Mutations in an antibody Fv directed at a Nakamurella three-helix bundle

The target was a three-helix bundle dimerization domain-containing protein from Nakamurella sp., possibly a single domain of it.

Target sequence: MQNVDATAHEAREIDEVMARLRERFPTVGAERIRGVVEEEHRAFDGRPIRDFVPVFVERAAIERLRRPAA

Starting Fv, with heavy (HC) and light (LC) chains each numbered sequentially: VH: EVQLVESGGDLVKPGGSLKLSCAASGFTFSNYYMSWVRQTPDKRLEWVATISRSGSLIYYPDTVKGRFTISRDNAKNTLYLQMSSLKSEDTAMYYCTRLTYGSDDSGSLELYWGQGTSVTVSS VL: NIMMTQSPSSLAVSAGEKVTMNCKSSQSLLDSTYNINFLAWYQQKPGQSPKLLIYWASNRDSGVPDRFTGSGSGTDFTLTISSVQTEDLAVYYCHQGYELSPLTFGGGTKLEIK

A model of the two together, with the target as the first chain:
């Protein structure tokens, strides 16, 4: 039976978000994508319910990345 | 408990200005995108403005762009809408809304609505 | 922009009857990565602000009675009230959560109880 570490699982999901965003926004630099994703992810630090954190991070990052860098 | 309480709605003449406030409590205000949505007399719901967590990103529909300014003060847990060049079609109930991005307890990606403040623009 | 269309604009039924109302979006609201439809239903009773009923097309918000059922996927969604109660008198709105800018809403369905 495979143990799943919830923290390690979430970290992999956030890495997958970054990979999907690089495909979706091919003209945006990897550093900008990482910065946006990490900022949105940090907004959930300390939250007890984490099941959908990657979903919310991805949607917020997409909204930000649709716009040119400020 | 989550509360959003709007204030500052009034009767104003066309061309006038008005500043709405929304006091937030019961959640970590700085962690959330916030919006203003208005309900016109015919009961239609119309988006007015959205502001990001830090205030660094702001979005408006063309109908209010250049006339309305959304802002926030995270130290005071307060959202603002500065309205200028008001027109009769701006007459509405104005709602402060929190865009939920996996709130502390819900996991939903939906709006939480305040009580509203009434703005009437007429001669 | 994602356009949201609701039908019918109004209806009147007797208490205990089944009600169905529809919402259609101009673009798919399905995120295939997470298999989530970003569609919500709100209830606005007279004199009140809108209140969340259903999120992600089919999930009832906390405290929402079992008679409210959301269904559908992609561009076509349905809210069903299996046995209407007198307190269900309201306008019902659908809202897409797929894009944050613009936030777009259906025009509403007004439910009256005969």
């Amino acid at each position: 039976m495979q143990n799943v570490d919830a923290t390690a699982h979430e970290a992999r999901e956030i890495d997958e978000v970054m990979a999907r965003l690089r495909e979706r926004f091919p003209t945006v630099g990897a550093e900008r994508i990482r910065g946006v994703v990490e900022e949105e992810h940090r907004a959930f630090d300390g939250r007890p319910i984490r099941d959908f954190v990657p979903v919310f991070v991805e949607r917020a990052a997409i909204e930000r990345l649709r716009r040119p860098a400020a | 408990e989550v509360q959003l309480v709007e204030s500052g709605g009034d009767l104003v003449k066309p061309g006038g200005s008005l500043k709405l406030s929304c006091a937030a409590s019961g959640f970590t205000f700085s962690n959330y995108y916030m919006s203003w949505v208005r309900q016109t007399p015919d009961k239609r719901l119309e988006w007015v403005a959205t502001i990001s967590r830090s205030g660094s990103l702001i979005y408006y529909p063309d109908t209010v762009k250049g006339r309305f300014t959304i802002s926030r003060d995270n130290a005071k847990n307060t959202l603002y809408l500065q309205m200028s060049s008001l027109k009769s079609e701006d007459t509405a109930m104005y709602y402060c809304t929190r865009l939920t991005y996996g709130s502390d307890d819900s996991g939903s990606l939906e709006l939480y609505w305040g009580q509203g403040t009434s703005v009437t623009v007429s001669s | 922009n994602i356009m949201m269309t609701q039908s019918p604009s109004s209806l009147a039924v007797s208490a205990g009857e089944k009600v169905t109302m529809n919402c259609k979006s101009s673009q798919s609201l399905l995120d295939s990565t997470y298999n989530i439809n970003f569609l919500a239903w709100y209830q606005q009773k007279p004199g009140q602000s809108p209140k969340l009923l259903i999120y992600w097309a089919s999930n009832r918000d906390s405290g929402v009675p079992d008679r409210f059922t959301g269904s559908g996927s992609g561009t076509d969604f349905t809210l069903t009230i299996s046995s209407v109660q007198t307190e269900d008198l309201a306008v019902y709105y659908c809202h897409q959560g797929y894009e944050l800018s613009p936030l777009t809403f259906g025009g509403g369905t007004k439910l009256e109880i005969k």

All structures and effects on binding were computed, not measured.

The first trial changed HC leucine 109, which had no stable target contact, to glycine. Predicted affinity was essentially unchanged, and the starting design remained the template. The glycine also made no lasting contact, while HC Tyr101 lost its packing against target Ala60.

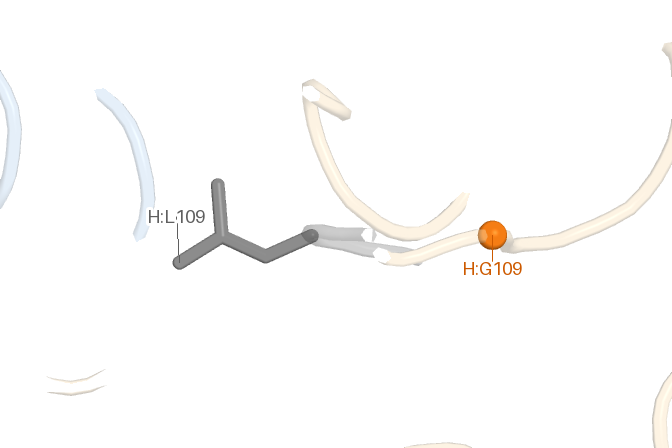
HC leucine 109 to glycine, with old side chains gray and new ones orange; target residues, blue elsewhere, are too distant to appear. Here and below, any dashes link polar atoms that lie close in one sampled model; the discussion ignores those that don't recur across predictions.

Trial 2 combined HC asparagine 31 to tyrosine, HC tyrosine 59 to alanine and LC aspartate 31 to serine. The original residues respectively grazed target Ala43, packed against Arg67 and formed a salt bridge with Arg59. Predicted affinity decreased, and no reliable pose emerged. Removing the salt bridge may have contributed.

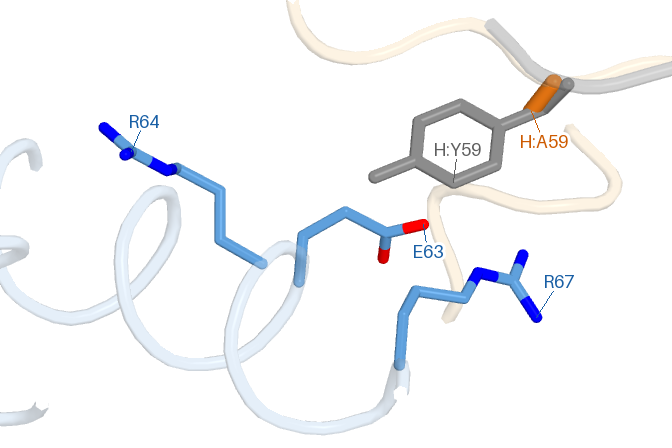
HC tyrosine 59 to alanine, overlaid on the template pose near target Glu63, Arg64 and Arg67.

Trial 3 changed HC tyrosine 33 to lysine, HC tyrosine 101 to serine and HC leucine 109 to glycine. HC Tyr33 had hydrogen-bonded to target Glu40, and HC Tyr101 had packed against Phe56 and Ala60. Predicted affinity decreased, with the pose uncertain. Since the glycine alone was neutral, losing one or both aromatic rings was the likelier cause.

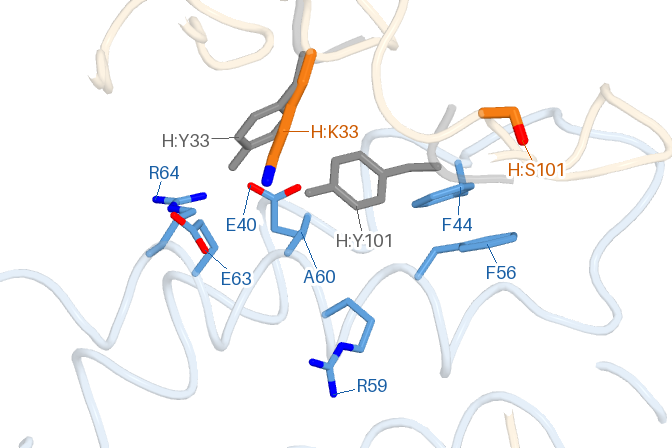
HC tyrosine 33 to lysine and tyrosine 101 to serine, overlaid on the template pose near target Glu40, Phe56 and Ala60.

Trial 4 mutated HC arginine 53, which formed a salt bridge with target Glu40 and packed against Ala43, to histidine. Predicted affinity increased, making this the template. The histidine hydrogen-bonded to Glu40, while HC Asn31 and Tyr32 gained packing on target Ala43 and Arg47, respectively. A shorter side chain may have let the neighboring loop settle closer.

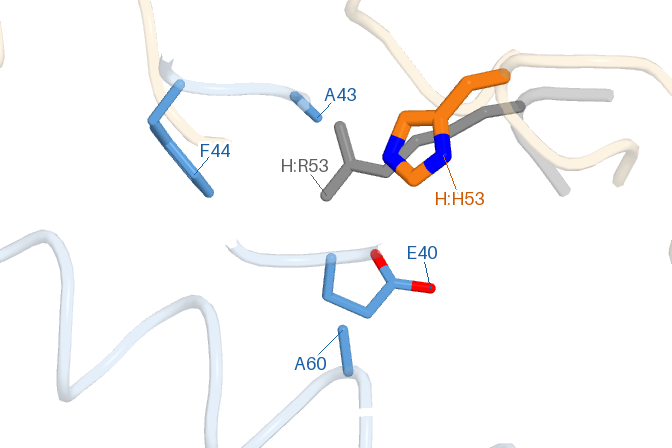
HC arginine 53 to histidine, with target Glu40 and Ala43.

Trial 5 changed HC tyrosine 32 to asparagine, tyrosine 101 to phenylalanine and glycine 102 to alanine. The first had packed against target Arg47, the second against Phe44 and Phe56, and the glycine had brushed Arg47. Predicted affinity held steady, and the template was kept. HC Phe101 covered all these target residues, perhaps compensating for the contacts lost at the other positions.

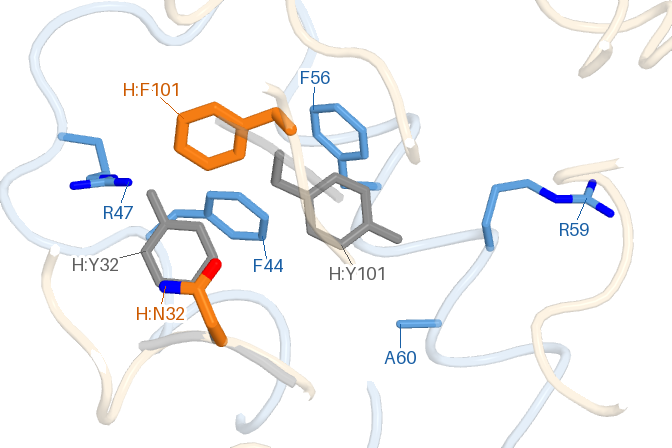
HC tyrosine 32 to asparagine and tyrosine 101 to phenylalanine, with target Phe44, Arg47 and Phe56.

Trial 6 combined HC tyrosine 33 to tryptophan, HC leucine 109 to proline and LC tyrosine 98 to leucine. These residues had respectively bonded to and packed against target Glu40, grazed Phe56, and engaged Arg59 through packing and a backbone hydrogen bond. The variant became the template, as predicted affinity increased. HC Trp33 retained the Glu40 contacts and reached Glu63 and Arg64, LC Leu98 preserved the Arg59 contacts, and HC Pro109 had no stable partner. The larger indole ring plausibly helped, although it was not tested alone.

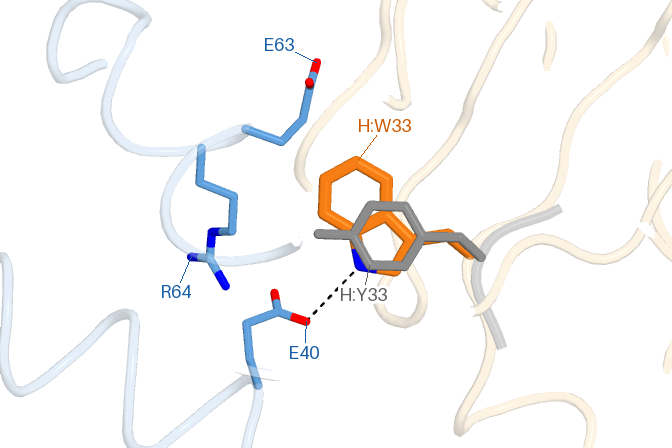
HC tyrosine 33 to tryptophan, with target Glu40, Glu63 and Arg64.

Trial 7 changed HC serine 54 to asparagine, tyrosine 101 to asparagine and glycine 102 to histidine. The serine had skimmed target Glu39, the tyrosine had packed against Phe56 and Arg59, and the glycine had made a backbone hydrogen bond with Arg47. Predicted affinity decreased sharply. HC Asn54 bonded to Glu39 and HC His102 packed against Phe56, but HC Asn101 hardly reached the target. The lost ring and Arg47 bond may have outweighed these gains.

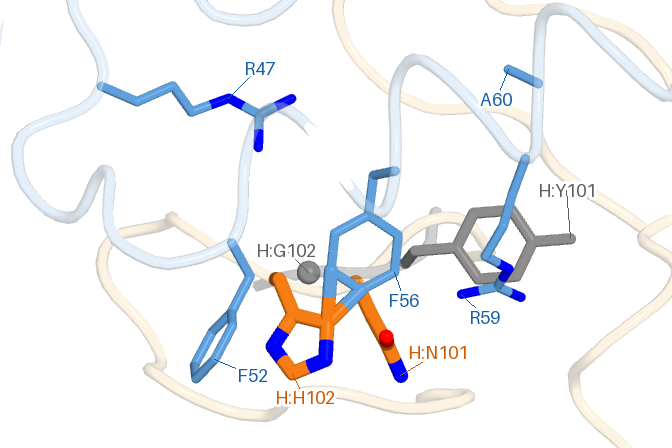
HC tyrosine 101 to asparagine and glycine 102 to histidine, with target Arg47, Phe56 and Arg59.

Trial 8 introduced HC tryptophan 33 to tyrosine, HC glycine 102 to isoleucine and LC serine 101 to tryptophan. HC Trp33 had spanned target Glu40, Glu63 and Arg64, HC Gly102 had bonded to Arg47, and LC Ser101 to Glu63, Arg66 and Arg67. A decrease in predicted affinity followed. HC Ile102 packed into the hydrophobic patch around target Phe52 and Phe56, but HC Tyr33 reached only Glu40. The Arg47 bond and the serine's side-chain bonds disappeared, a loss the added packing apparently could not repay.

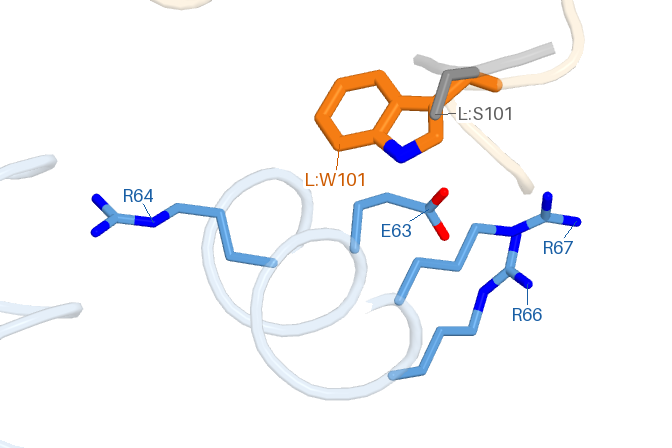
LC serine 101 to tryptophan, with target Glu63, Arg66 and Arg67.

In trial 9, the mutation was HC aspartate 104 to isoleucine, at a residue salt-bridged to target Arg47. Predicted affinity decreased greatly. The isoleucine still packed against Arg47, suggesting that negative charge mattered more here than contact alone.

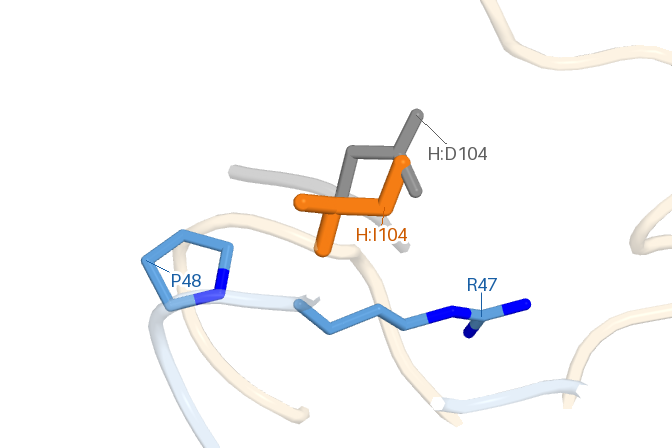
HC aspartate 104 to isoleucine, with target Arg47 and Pro48.

Trial 10 combined HC tyrosine 101 to phenylalanine, HC aspartate 105 to glycine and LC tyrosine 34 to phenylalanine. HC Tyr101 had packed against target Phe56 and Arg59, and HC Asp105 had grazed Ile49. LC Tyr34 had rested on Val55 and hydrogen-bonded to Arg20 and Glu58. Predicted affinity decreased steeply, with no dependable pose. Removing the LC Tyr34 hydroxyl was one possible cause.

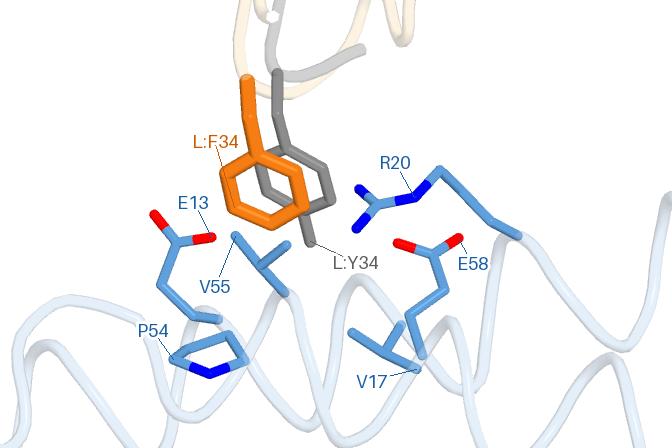
LC tyrosine 34 to phenylalanine, with target Arg20, Val55 and Glu58.

Trial 11 isolated HC tyrosine 101 to phenylalanine, at the ring lying against target Phe56 and Arg59. Predicted affinity barely moved, and the template stayed. The phenylalanine packed against Phe44 and Phe56 and made a backbone hydrogen bond with Arg47. This hydroxyl thus seemed dispensable, pointing to the other mutations in trial 10.

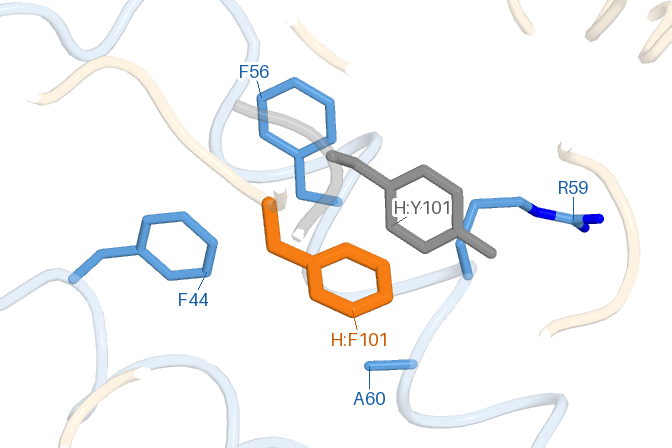
HC tyrosine 101 to phenylalanine, with target Phe44, Phe56 and Arg59.

Trial 12 changed HC tyrosine 101 to lysine, HC serine 103 to proline and LC aspartate 31 to isoleucine. Besides the tyrosine's packing, these positions had supplied a faint contact with target Arg47 and the salt bridge to Arg59. There was a large decrease in predicted affinity, and the pose was unreliable. Losing the ring and salt bridge, while adding positive charge near target arginines, could explain it.

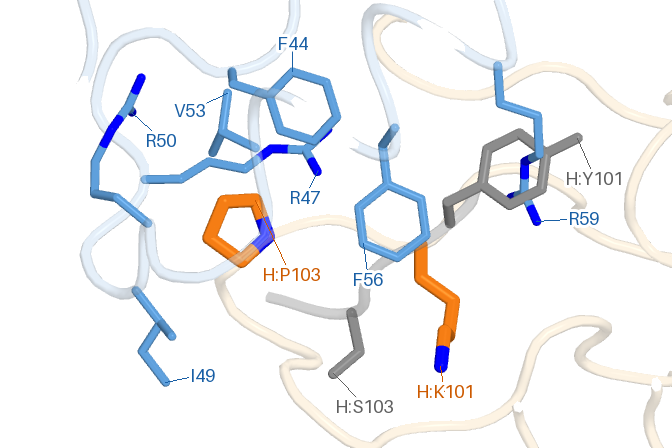
HC tyrosine 101 to lysine and serine 103 to proline, with target Arg47, Phe56 and Arg59.

Trial 13 changed LC phenylalanine 38 to glutamate, tryptophan 56 to isoleucine and proline 102 to tryptophan. The phenylalanine had packed against target Val55 and Arg59, the tryptophan against Phe52 and Phe56, and the proline had brushed Arg66. Predicted affinity decreased markedly. LC Glu38 formed a salt bridge with Arg59 but left Val55, LC Ile56 retained only Phe52, and LC Trp102 had no stable contact. The new charge pair apparently could not replace aromatic packing.

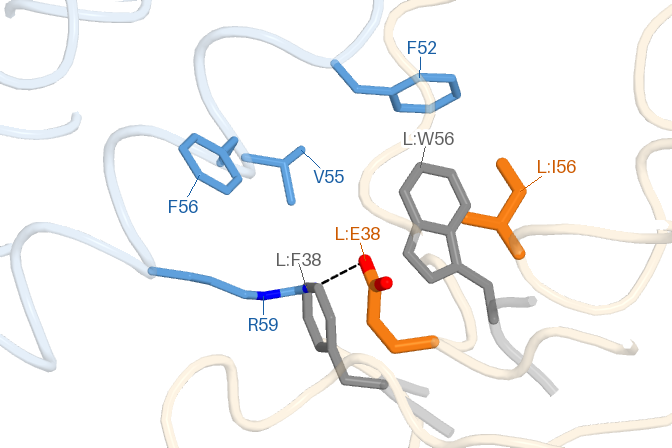
LC phenylalanine 38 to glutamate and tryptophan 56 to isoleucine, with target Phe52, Val55, Phe56 and Arg59.

Trial 14 mutated only LC phenylalanine 38, the ring against target Val55 and Arg59, to threonine. Predicted affinity decreased. The threonine scarcely reached Arg59, and LC Leu98 lost its backbone bond to that residue. The site therefore seemed to need a large hydrophobic side chain.

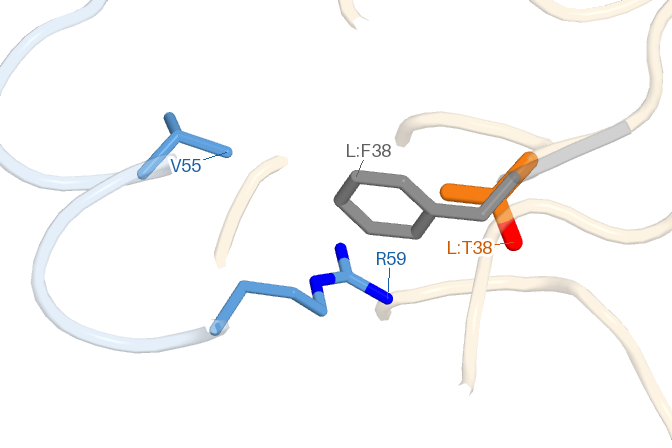
LC phenylalanine 38 to threonine, with target Val55 and Arg59.

Trial 15 combined HC tyrosine 59 to valine, threonine 100 to aspartate and tyrosine 101 to phenylalanine. These had respectively packed against target Arg67, grazed Arg47, and packed against Phe56 and Arg59. Predicted affinity increased, giving a new template. HC Val59 kept the Arg67 contact, HC Asp100 had no stable partner, and HC Phe101 covered Phe44, Phe56 and Ala60. HC Trp33 and LC Leu100 also reached Ala60. As the phenylalanine alone was neutral, this apparently closer fit probably required at least one other mutation.

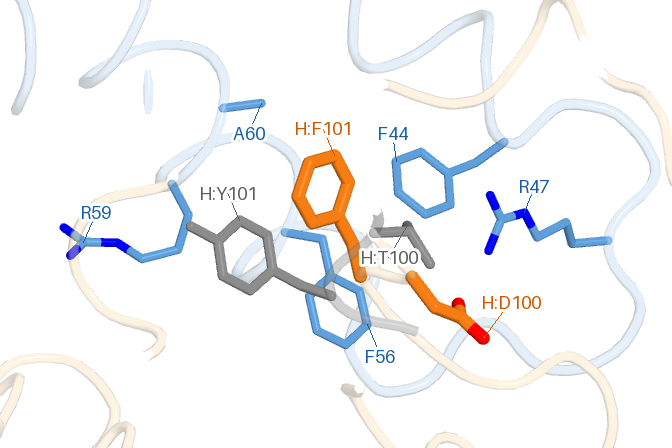
HC threonine 100 to aspartate and tyrosine 101 to phenylalanine, with target Phe44, Arg47, Phe56 and Ala60.

Trial 16 changed HC serine 56 to alanine, HC serine 103 to glycine and LC leucine 98 to asparagine. HC Ser56 had skimmed target Arg64 and Ala70, HC Ser103 had grazed Ile49, and LC Leu98 had made a backbone bond with Arg59. Predicted affinity was comparable, so the template stood. The faint contacts persisted and the Arg59 bond vanished, suggesting that it was not essential.

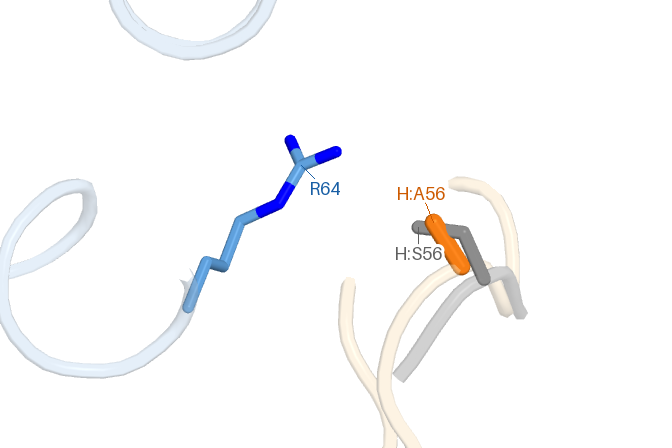
HC serine 56 to alanine, with target Arg64.

Trial 17 paired HC aspartate 104 to glutamate with LC proline 102 to valine. In this template the aspartate only brushed target Arg47, Pro48 and Ile49, and the proline Arg66 and Arg67. Predicted affinity increased, and both mutations were carried forward. HC Glu104 packed against Arg47, LC Val102 stayed peripheral, and HC Ser56 gained a hydrogen bond to Arg64. The longer acid may have reached Arg47 more easily, although no salt bridge appeared and neither mutation was isolated.

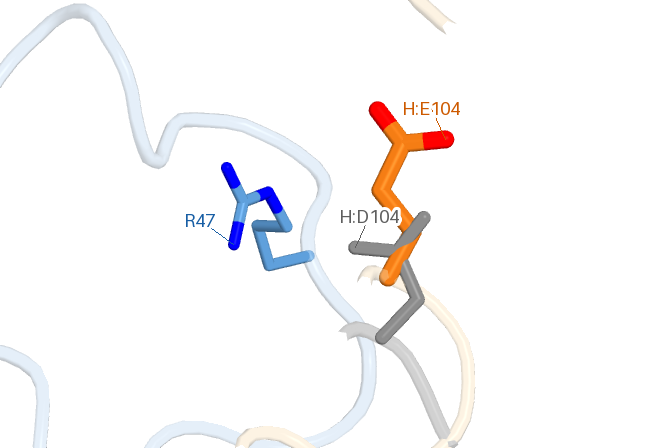
HC aspartate 104 to glutamate, with target Arg47.

Trial 18 combined HC serine 56 to phenylalanine with LC leucine 98 to aspartate. The serine had bonded to target Arg64, and the leucine had engaged Arg59 through packing and its backbone. Predicted affinity decreased substantially. HC Phe56 traded the Arg64 bond for packing on Ala70, while LC Asp98 replaced packing with a salt bridge to Arg59. Given the neutral substitutions in trial 16, added bulk or the cost of burying a charge may have been responsible.

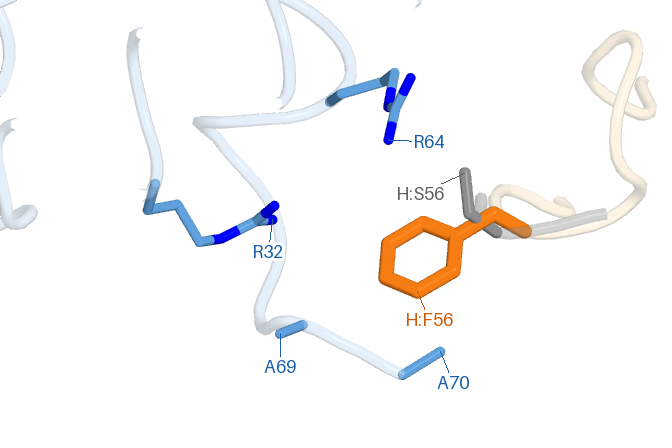
HC serine 56 to phenylalanine, with target Arg64 and Ala70.

The best design was therefore that of trial 17, which accumulated the mutations of trials 4, 6, 15 and 17. Its predicted affinity was far above that of the starting Fv, and its interface was modelled with confidence.

Final sequence: VH: EVQLVESGGDLVKPGGSLKLSCAASGFTFSNYWMSWVRQTPDKRLEWVATISHSGSLIVYPDTVKGRFTISRDNAKNTLYLQMSSLKSEDTAMYYCTRLDFGSEDSGSPELYWGQGTSVTVSS VL: NIMMTQSPSSLAVSAGEKVTMNCKSSQSLLDSTYNINFLAWYQQKPGQSPKLLIYWASNRDSGVPDRFTGSGSGTDFTLTISSVQTEDLAVYYCHQGLELSVLTFGGGTKLEIK

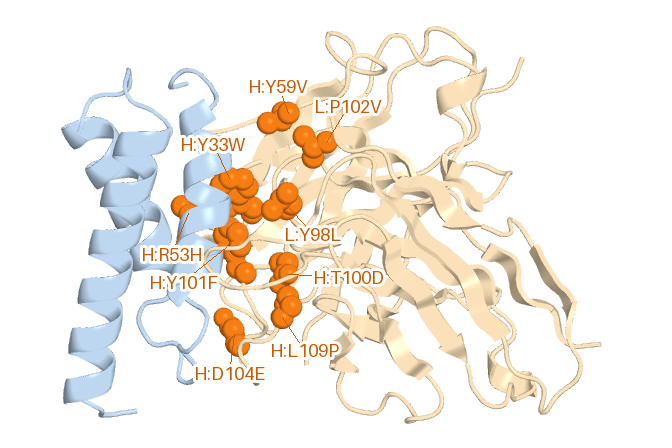
The final complex, with the target pale blue, the binder pale orange and mutated side chains as orange spheres.

Overall, the predictions favored aromatic cover for the target's hydrophobic patch: phenylalanine or tyrosine at HC 101 near Phe44 and Phe56, LC Phe38 on Val55 and Arg59, and LC Trp56 on Phe52 and Phe56. Around this patch they favored an acid at HC 104 beside target Arg47 and histidine at HC 53 against Glu40. The best design also used HC Trp33 to span Glu40 to Arg64, and retained LC Asp31 for Arg59, LC Tyr34 for Arg20 and Glu58, and LC Ser101 for Glu63 and Arg67. Apart from HC 53, HC 104 and LC 38, support for these choices came mainly from contacts and combined mutations. The predictions argued against replacing the central rings with small or charged residues, adding bulk at HC 56 or HC 102, and trading existing packing for another salt bridge to target Arg59.